# A nanobody against an acylphosphatase-like domain

The target was an acylphosphatase-like domain-containing protein from Parabasalia: MSATAYFTFHGHVQYAMFRQTIMRGAIKRGIEAGATNCTDDKNKVIATFRGDRAKIDDLVKTIGSGEVLNSWKAQVTSYEENKEGKAIEEHEVTNQNVDTIKWPGEVEIYIC

The starting binder was a 114-residue nanobody: DVQLQESGGGLVQAGGSLRLSCAASGSVSSFWGMGWWRQAPGKEREFVARIDDDGDIKLADSVKGRFTISIDSAENTLALQMNRLKPEDTAVYYCFAPGRRMYWGQGTQVTVSS

Backbone model:
């Protein structure tokens, strides 16, 4: 069953390759995703997921586990599901553009 | 709705032991696991231990061999047995339960004196 879900992630999530890490996790699971750095809080990223609800939950469980996710030390300390959010196409980073964005460096993803 | 209530904190001398408890109530079937984070004054929150809904256990390297995490599913009570405590373990310890959102307890103070 396909669902659309909106999440807010808090932690060391901006300037830590977190949005790229989310996209790799989404691609791995066959779900669509978009993520945007919040300008009002440098520790906050909003995301939208679309696809199989169980795969969305598995991704959120994984990236929200509290473990360090990548070599840039991205780490989620809290998160919540929101009732509303941006359409995937409105996000800064998506499945469709993650490979064309000029990232500031390479990342080793430990868990996604 | 969900409530998490910690207990068992206190003052203990270095080398001593404490057992923390966290009682969970409400929609506990929605949890993907339960665990503990801690926060020392002036520092960021630090992961301590987690037990997942499939029984998998993770401990921070700094507490391996000293802390043990367990859950009593009949009582919906999480426990953290803390042995050979050090002054560096001084912190507020927060119970947490991940799901589609994270639930947090109010915290219990652990103070380890030399």
């Amino acid at each position: 069953m396909s669902a659309t879900a909106y999440f807010t992630f808090h932690g060391h999530v901006q300037y830590a390759m977190f949005r790229q890490t989310i996209m790799r996790g989404a691609i791995k699971r066959g779900i669509e995703a978009g993520a945007t750095n919040c300008t009002d809080d440098k520790n906050k990223v909003i995301a939208t997921f679309r696809g199989d609800r169980a795969k969305i939950d598995d991704l959120v469980k994984t990236i929200g586990s509290g473990e360090v996710l990548n070599s840039w030390k991205a780490q989620v300390t809290s998160y919540e599901e929101n009732k509303e959010g941006k359409a995937i196409e409105e996000h800064e980073v998506t499945n469709q553009n993650v490979d064309t964005i000029k990232w500031p460096g390479e990342v080793e993803i430990y868990i996604c | 709705d969900v409530q998490l209530q910690e207990s068992g904190g206190g003052l203990v001398q270095a080398g001593g032991s404490l057992r923390l408890s966290c009682a969970a109530s409400g929609s506990v079937s929605s949890f993907w696991g339960m665990g503990w984070w801690r926060q020392a004054p002036g520092k960021e929150r630090e992961f301590v231990a987690r037990i997942d809904d499939d029984g998998d256990i993770k401990l921070a390297d700094s507490v391996k061999g000293r802390f043990t995490i367990s859950i009593d599913s009949a009582e919906n009570t999480l426990a953290l047995q803390m042995n050979r405590l050090k002054p560096e373990d001084t912190a507020v310890y927060y119970c947490f339960a991940p799901g589609r959102r994270m639930y947090w307890g109010q915290g219990t103070q652990v103070t380890v004196s030399s």

The site comprised a helical stretch of the target from Arg53 to Ser65, a loop at Gly66 and Glu67, and strand residues Gln75 to Glu81 and Phe7. The nanobody initially laid Trp32 of CDR1 against the helix, reached Lys61 and Glu67 with CDR2, and ran CDR3 along the strand. Numbering is sequential along each chain, not an antibody scheme. All structures and outcomes here were computed, not measured.

## CDR3 and the target's strand

Step 1 made G99N in CDR3, where the glycine's backbone hydrogen-bonded to the target's Tyr79. Predicted affinity rose sharply, and this became the running best. Asn99 kept that bond, while the binder's Trp104 gained one to the target's Ser78. Replacing flexible glycine may have steadied the loop.

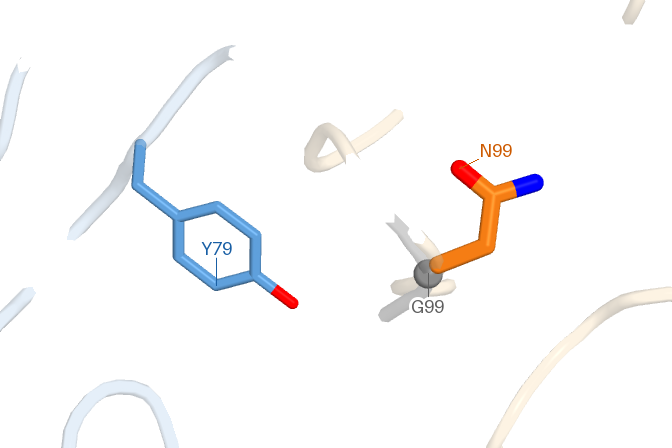
G99N beside Tyr79, with the old side chain gray, the new one orange and target residues blue. These views use one predicted model apiece and draw its polar contacts as dashes; the text follows the consensus of the predictions, so the two can differ.

Step 2 tried F96R+P98T. The binder's Phe96 had no steady contact, and Pro98 only grazed the target's Tyr79. The variant was less likely to bind, by the model, and was dropped. Arg96 hydrogen-bonded to the backbone of target Gly64 and Ser65, and Thr98 packed on Tyr79. Binder contacts around the target's Thr77 were reshuffled and Trp104 lost its bond to Ser78, possibly offsetting the gains.

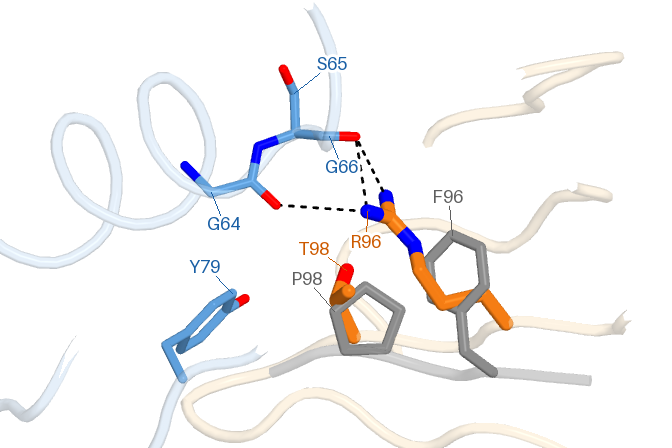
F96R+P98T with target Gly64, Ser65, Gly66 and Tyr79.

Step 3, D52A+P98R, replaced two binder residues that merely brushed the target, Asp52 at Lys61 and Pro98 at Tyr79. Predicted affinity fell steeply. Ala52 made no steady contact, whereas Arg98 reached target Lys61, Gly64, Ser65 and Tyr79. However, the binder's Lys58, Arg100 and Trp104 lost polar contacts to Glu67, Glu81 and Ser78, respectively. Accommodating the long arginine may have disturbed them.

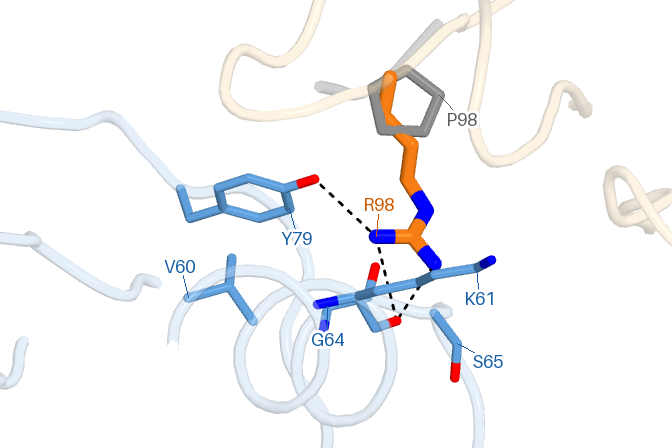
P98R among target Val60, Lys61, Gly64, Ser65 and Tyr79.

In step 4, N99G+R100Y restored the glycine facing the target's Tyr79 and replaced Arg100. That arginine had packed on target Phe7, Arg53, Asp57 and Glu81, with a salt bridge to Asp57 and a backbone hydrogen bond to Glu81, despite Arg53's nearby positive charge. The model rated binding far less likely. It found no reliable pose, and either substitution could have contributed.

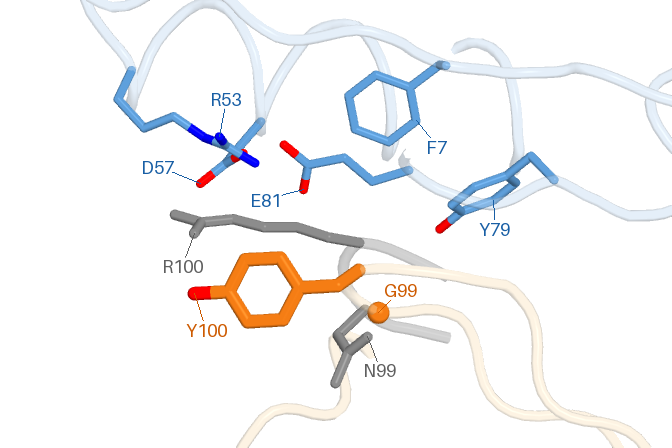
N99G+R100Y with target Phe7, Arg53, Asp57, Tyr79 and Glu81.

## The charged contacts of CDR2 and CDR3

Step 5 combined K58L+R100M, where the binder's Lys58 had formed a salt bridge with the target's Glu67, and Arg100 with Asp57. Predicted affinity dropped a long way, and the binder could not be placed with confidence. Leucine and methionine offer hydrophobic packing but no charge, so losing both bridges was a plausible cause.

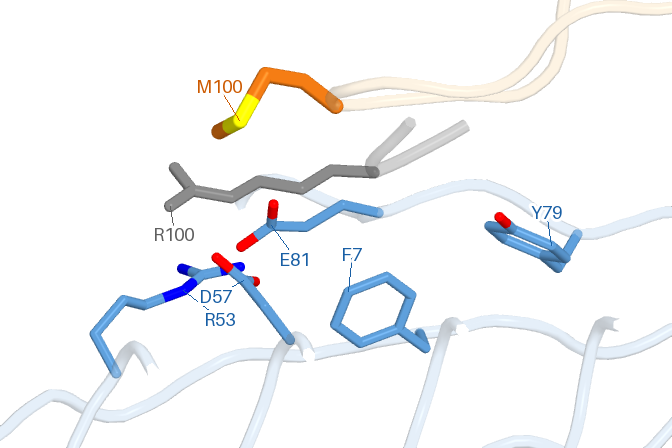
R100M, laid onto the earlier design's pose, near target Phe7, Arg53, Asp57 and Glu81.

Step 6 was D52E+R101V. The binder's Asp52 had lightly touched the target's Lys61, and Arg101 had packed on Glu80. By the model, this variant was much less likely to bind. The longer Glu52 formed a salt bridge with Lys61, but Val101 only skimmed Tyr79, and the binder's Trp104 lost its Ser78 bond. Losses along the strand perhaps outweighed the new bridge.

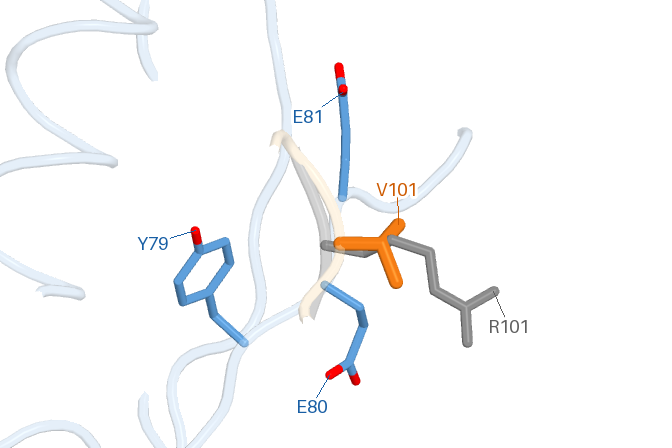
R101V beside target Tyr79, Glu80 and Glu81.

Step 7 made R100Y alone, at the arginine paired with the target's Asp57. Predicted affinity fell heavily, and no dependable pose emerged. This substitution was therefore damaging even with the binder's Asn99 in place. A rigid, neutral ring presumably could not replace arginine's reach and charge.

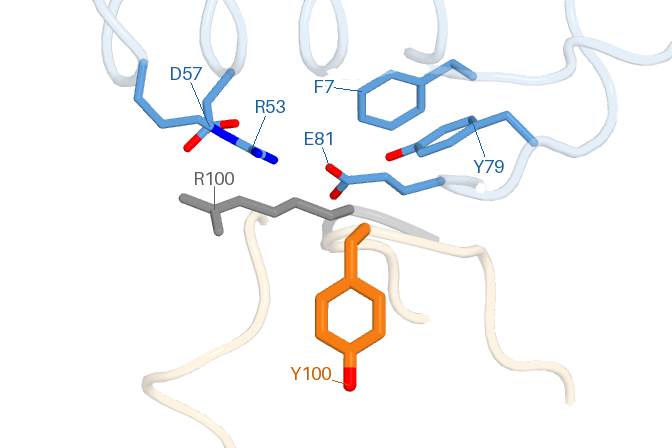
R100Y with target Phe7, Arg53, Asp57, Tyr79 and Glu81.

Step 8 introduced D53L+M102L. The binder's Asp53 had a salt bridge to the target's Lys61, while Met102 packed on Ser78 and Tyr79 and paired backbones with Tyr79. Binding became far less likely, by the model. Leu102 preserved those contacts, but Leu53 made no steady ones, and the binder's Trp104 again let go of Ser78. The missing bridge was the likelier cause, though it was not isolated.

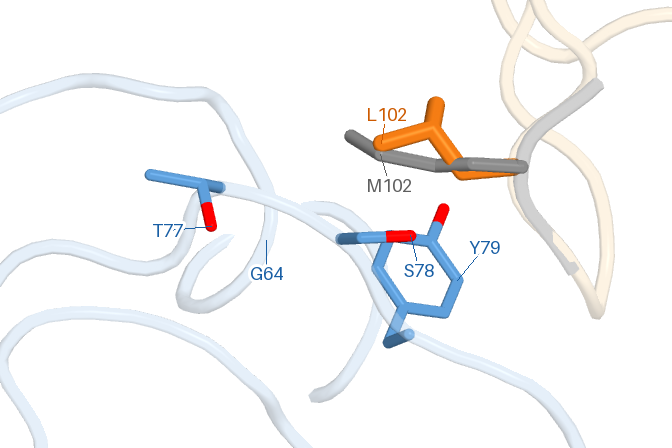
M102L with target Gly64, Thr77, Ser78 and Tyr79.

## The end of the helix and the adjoining loop

Step 9 tested F96R by itself, replacing a phenylalanine with no lasting target contact. Predicted affinity fell, and the G99N design remained the running best. Arg96 again hydrogen-bonded to the backbone of target Gly64 and Ser65. The contacts did not explain the decline, although burying a charge can cost more than its hydrogen bonds return.

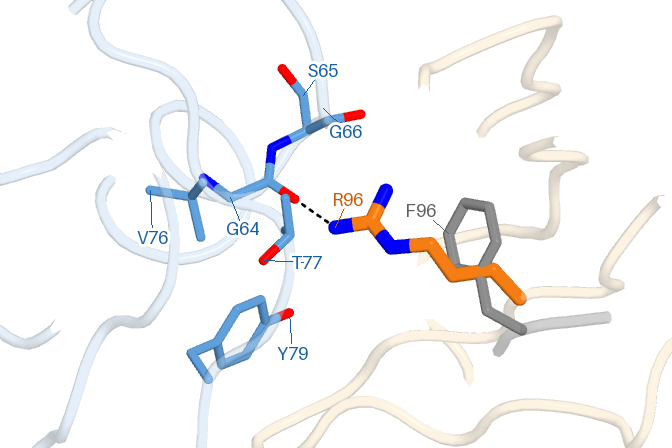
F96R near target Gly64, Ser65, Gly66, Val76 and Thr77.

Step 10 made R50H+F96R. The binder's Arg50 had hydrogen-bonded to the target's Ser65 backbone and formed a salt bridge with Glu67, while Phe96 had no steady partner. Predicted affinity rose, and both substitutions entered the running best. His50 made only faint contact with Ser65, but Arg96 now bonded to the backbone of target Gly64, Ser65, Val76 and Thr77. Elsewhere in the binder, Asp54 gained a bridge to Lys61, Pro98 packed on Tyr79 and Trp104 on Thr77, while Lys58 lost its bridge to Glu67.

Since F96R alone had lowered predicted affinity, R50H made the difference in this background. Removing a bulky positive residue near the same stretch of target may have let Arg96 settle among the backbone carbonyls.

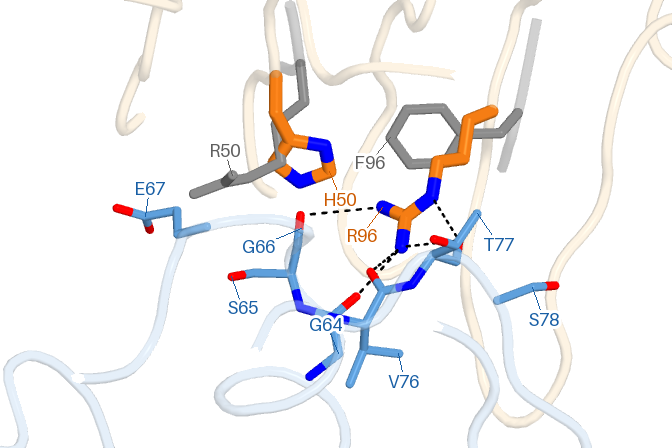
R50H+F96R with target Gly64 to Glu67 and Val76 to Ser78.

## The helix face and its flanks

Step 11 was W32F+N99D. The binder's Trp32 had packed on target Asp57, Val60 and Lys61, and Asn99 had bonded through its backbone to Tyr79. The model judged binding much less likely and gave no trustworthy pose. Phenylalanine would cover less of the helix, and aspartate would add negative charge near an acidic part of the target, but their effects could not be separated.

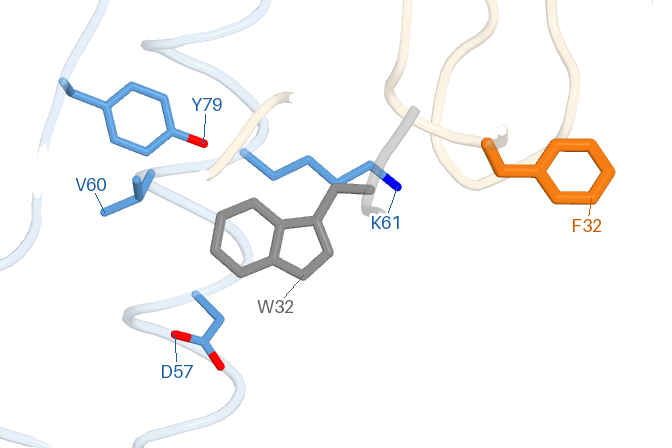
W32F, laid onto the earlier design's pose, with target Asp57, Val60 and Lys61.

Step 12, K58Y, replaced a lysine that by then only packed on the target's Glu67. There was a large fall in predicted affinity. Tyr58 packed on Glu67 too, so the contacts offered no explanation. A positive charge near the glutamate may have helped even without a salt bridge.

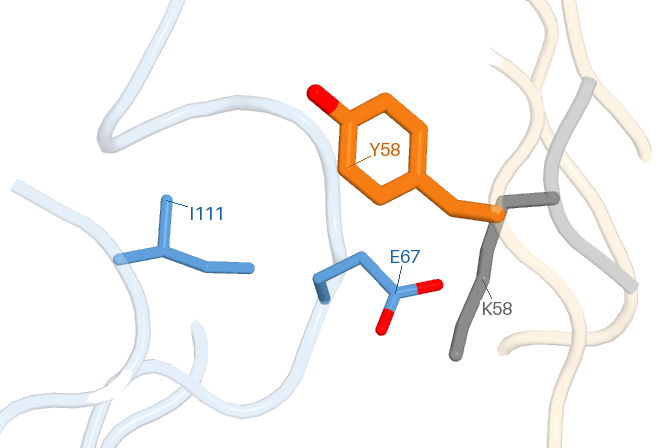
K58Y with target Glu67 and Ile111.

Step 13 applied R96F+R100Y to the arginine holding four of the target's backbone positions and the one bridging to Asp57. Predicted affinity plunged, leaving no convincing pose. Neither ring could be expected to reproduce those polar contacts, and R100Y had already been costly alone.

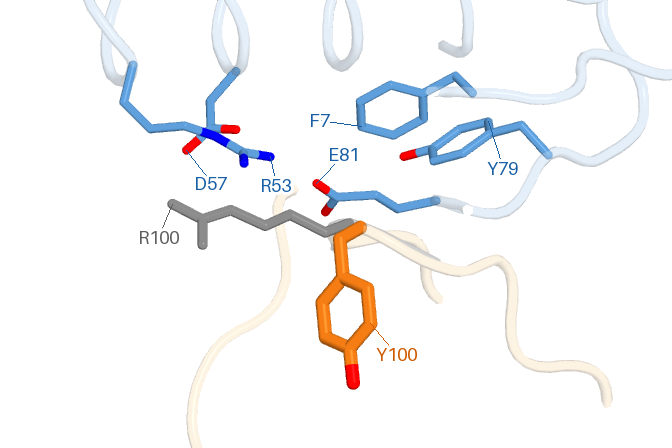
R100Y, laid onto the earlier design's pose, near target Phe7, Arg53, Asp57 and Glu81.

Step 14 made D53Q at a binder aspartate salt-bridged to the target's Lys61. The variant was less likely to bind, by the model. Gln53 scarcely reached the lysine, and the binder's Asp54 lost its bridge as well. Together with the earlier leucine, this suggested that the position needed negative charge, beyond mere polarity.

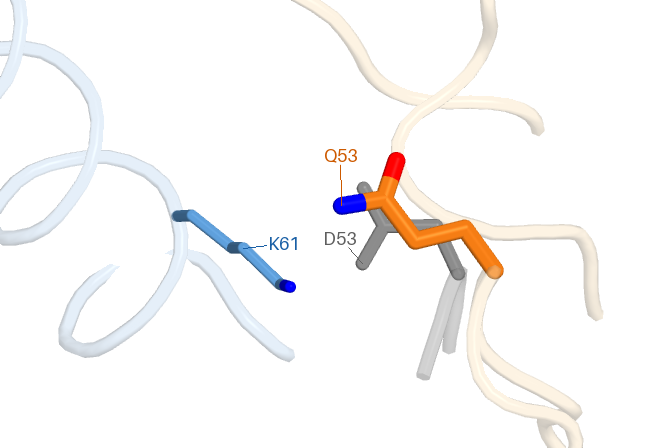
D53Q beside target Lys61.

Step 15 paired D52G+K58R, where the binder's Asp52 grazed the target's Lys61 and Lys58 packed on Glu67. Predicted affinity was essentially unchanged, so the running best stood. Arg58 added a salt bridge to Glu67 and a hydrogen bond to the target's Ser65 backbone. Gly52 had no steady contact, and the binder's Asp54 lost its Lys61 bridge, so gains and losses may have cancelled.

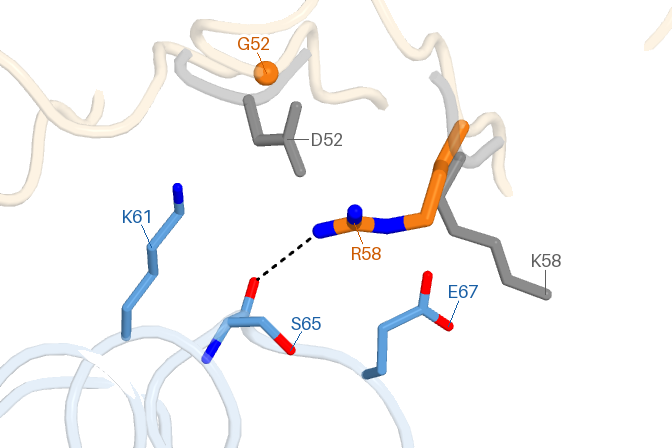
D52G+K58R with target Lys61, Ser65 and Glu67.

## CDR3 around the target's Tyr79

Step 16 tried N99I, at the residue whose backbone bonded to the target's Tyr79. By the model, binding became far less likely, with no credible pose. Although the contact used the backbone, the side chain evidently mattered. Asparagine readily adopts turn conformations that branched isoleucine resists, which might explain the difference.

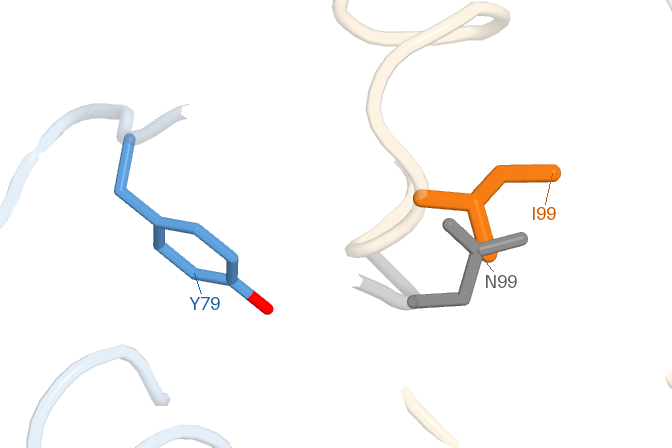
N99I, laid onto the earlier design's pose, beside target Tyr79.

Step 17 introduced R101F+M102R. The binder's Arg101 had only brushed the target's Tyr79, while Met102 packed on Ser78 and Tyr79 and bonded to the latter's backbone. Predicted affinity fell sharply, and the pose became uncertain. Either large replacement could have upset the pairing with the strand.

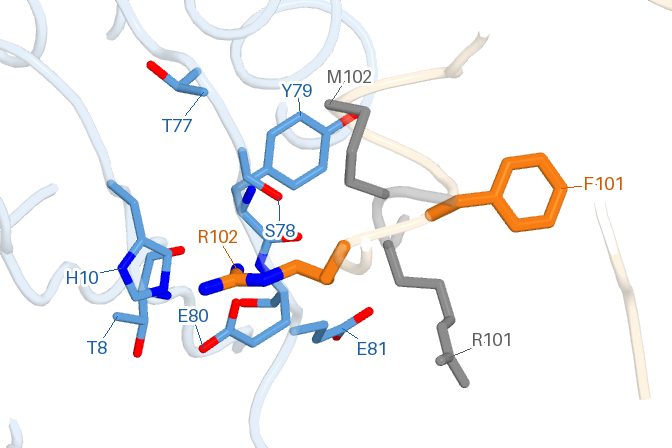
R101F+M102R, laid onto the earlier design's pose, along target Thr77 to Glu81.

Step 18 made R101L alone, replacing that light contact with the target's Tyr79. The model found binding much less likely and could not settle on a pose. So slight a contact did not account for this. Valine, phenylalanine and leucine had all accompanied large losses here, suggesting a role for arginine's charge near the target's Glu80, or in shaping the loop.

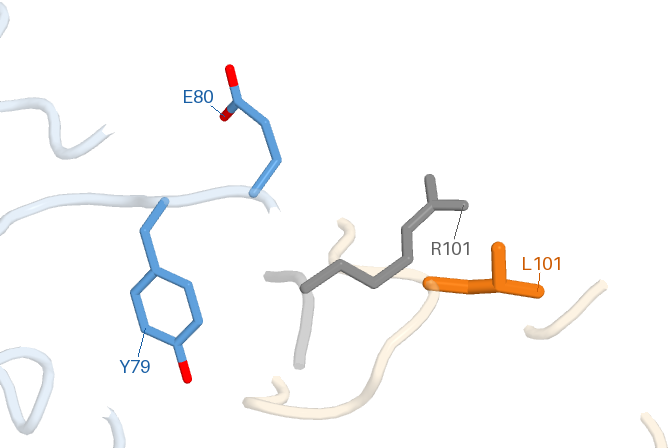
R101L, laid onto the earlier design's pose, near target Tyr79 and Glu80.

Step 19 combined P98T+M102S. Both old residues packed on the target's Tyr79, and Met102 also touched Ser78 and paired backbones with Tyr79. Predicted affinity rose greatly, and both substitutions were kept. Those contacts survived, and Ser102 added a hydrogen bond to the Tyr79 backbone. The binder's His50 now packed on and bonded to the target's Ser65, and Asp52 packed on Lys61. Smaller, polar serine and a less constrained loop may have allowed a closer fit, but neither substitution was tested alone.

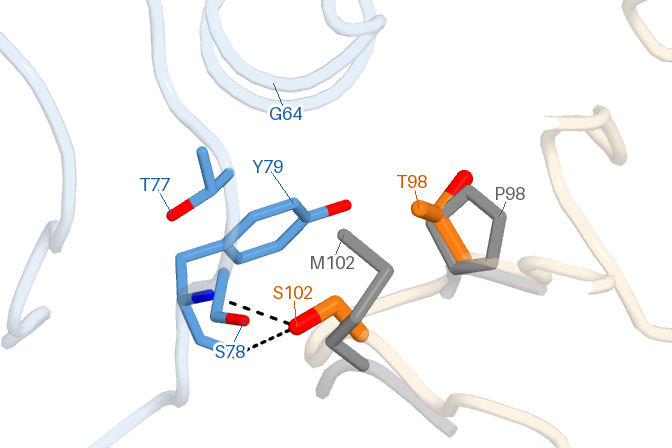
P98T+M102S with target Gly64, Thr77, Ser78 and Tyr79.

## What the site asks of a binder

The best design carried R50H+F96R+P98T+G99N+M102S and had a confidently modelled interface, with predicted affinity far above the start: DVQLQESGGGLVQAGGSLRLSCAASGSVSSFWGMGWWRQAPGKEREFVAHIDDDGDIKLADSVKGRFTISIDSAENTLALQMNRLKPEDTAVYYCRATNRRSYWGQGTQVTVSS

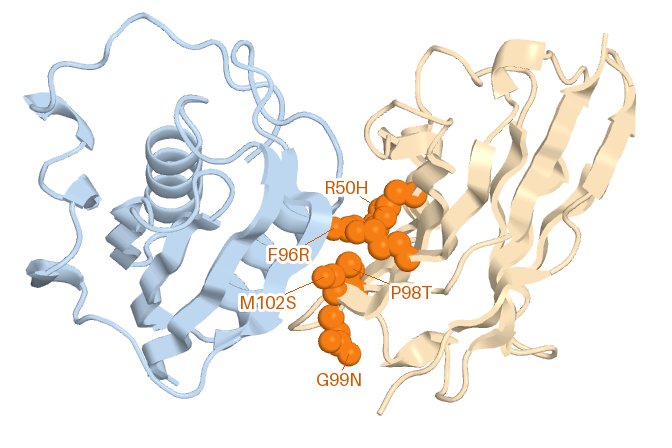
The final complex, with the target pale blue, the binder pale orange and side chains that differ from the start as orange spheres.

Along the target's strand, the predictions favored backbone pairing with Tyr79, supported by the binder's Asn99 and by Thr98 together with Ser102. Framework tryptophans completed this surface, Trp37 against target Gly66, Gln75 and Thr77, and Trp104 against Thr77 and Ser78.

On the helix, they favored keeping the binder's Trp32 against Val60, Arg100 paired with Asp57, and acidic residues around Lys61, which formed salt bridges with Asp52, Asp53 and Asp54 in the best design. The binder's Arg96 suited the backbone between helix and strand when accompanied by His50. Positive side chains were also preferred at binder position 58, facing Glu67, and at 101, facing Glu80.

The predictions argued against neutralizing binder position 53, placing hydrophobic or aromatic residues at 58 or 99 to 101, and introducing Arg96 while Arg50 remained. They favored charges matched to the target and a CDR3 fitted to its strand over simply adding contacts.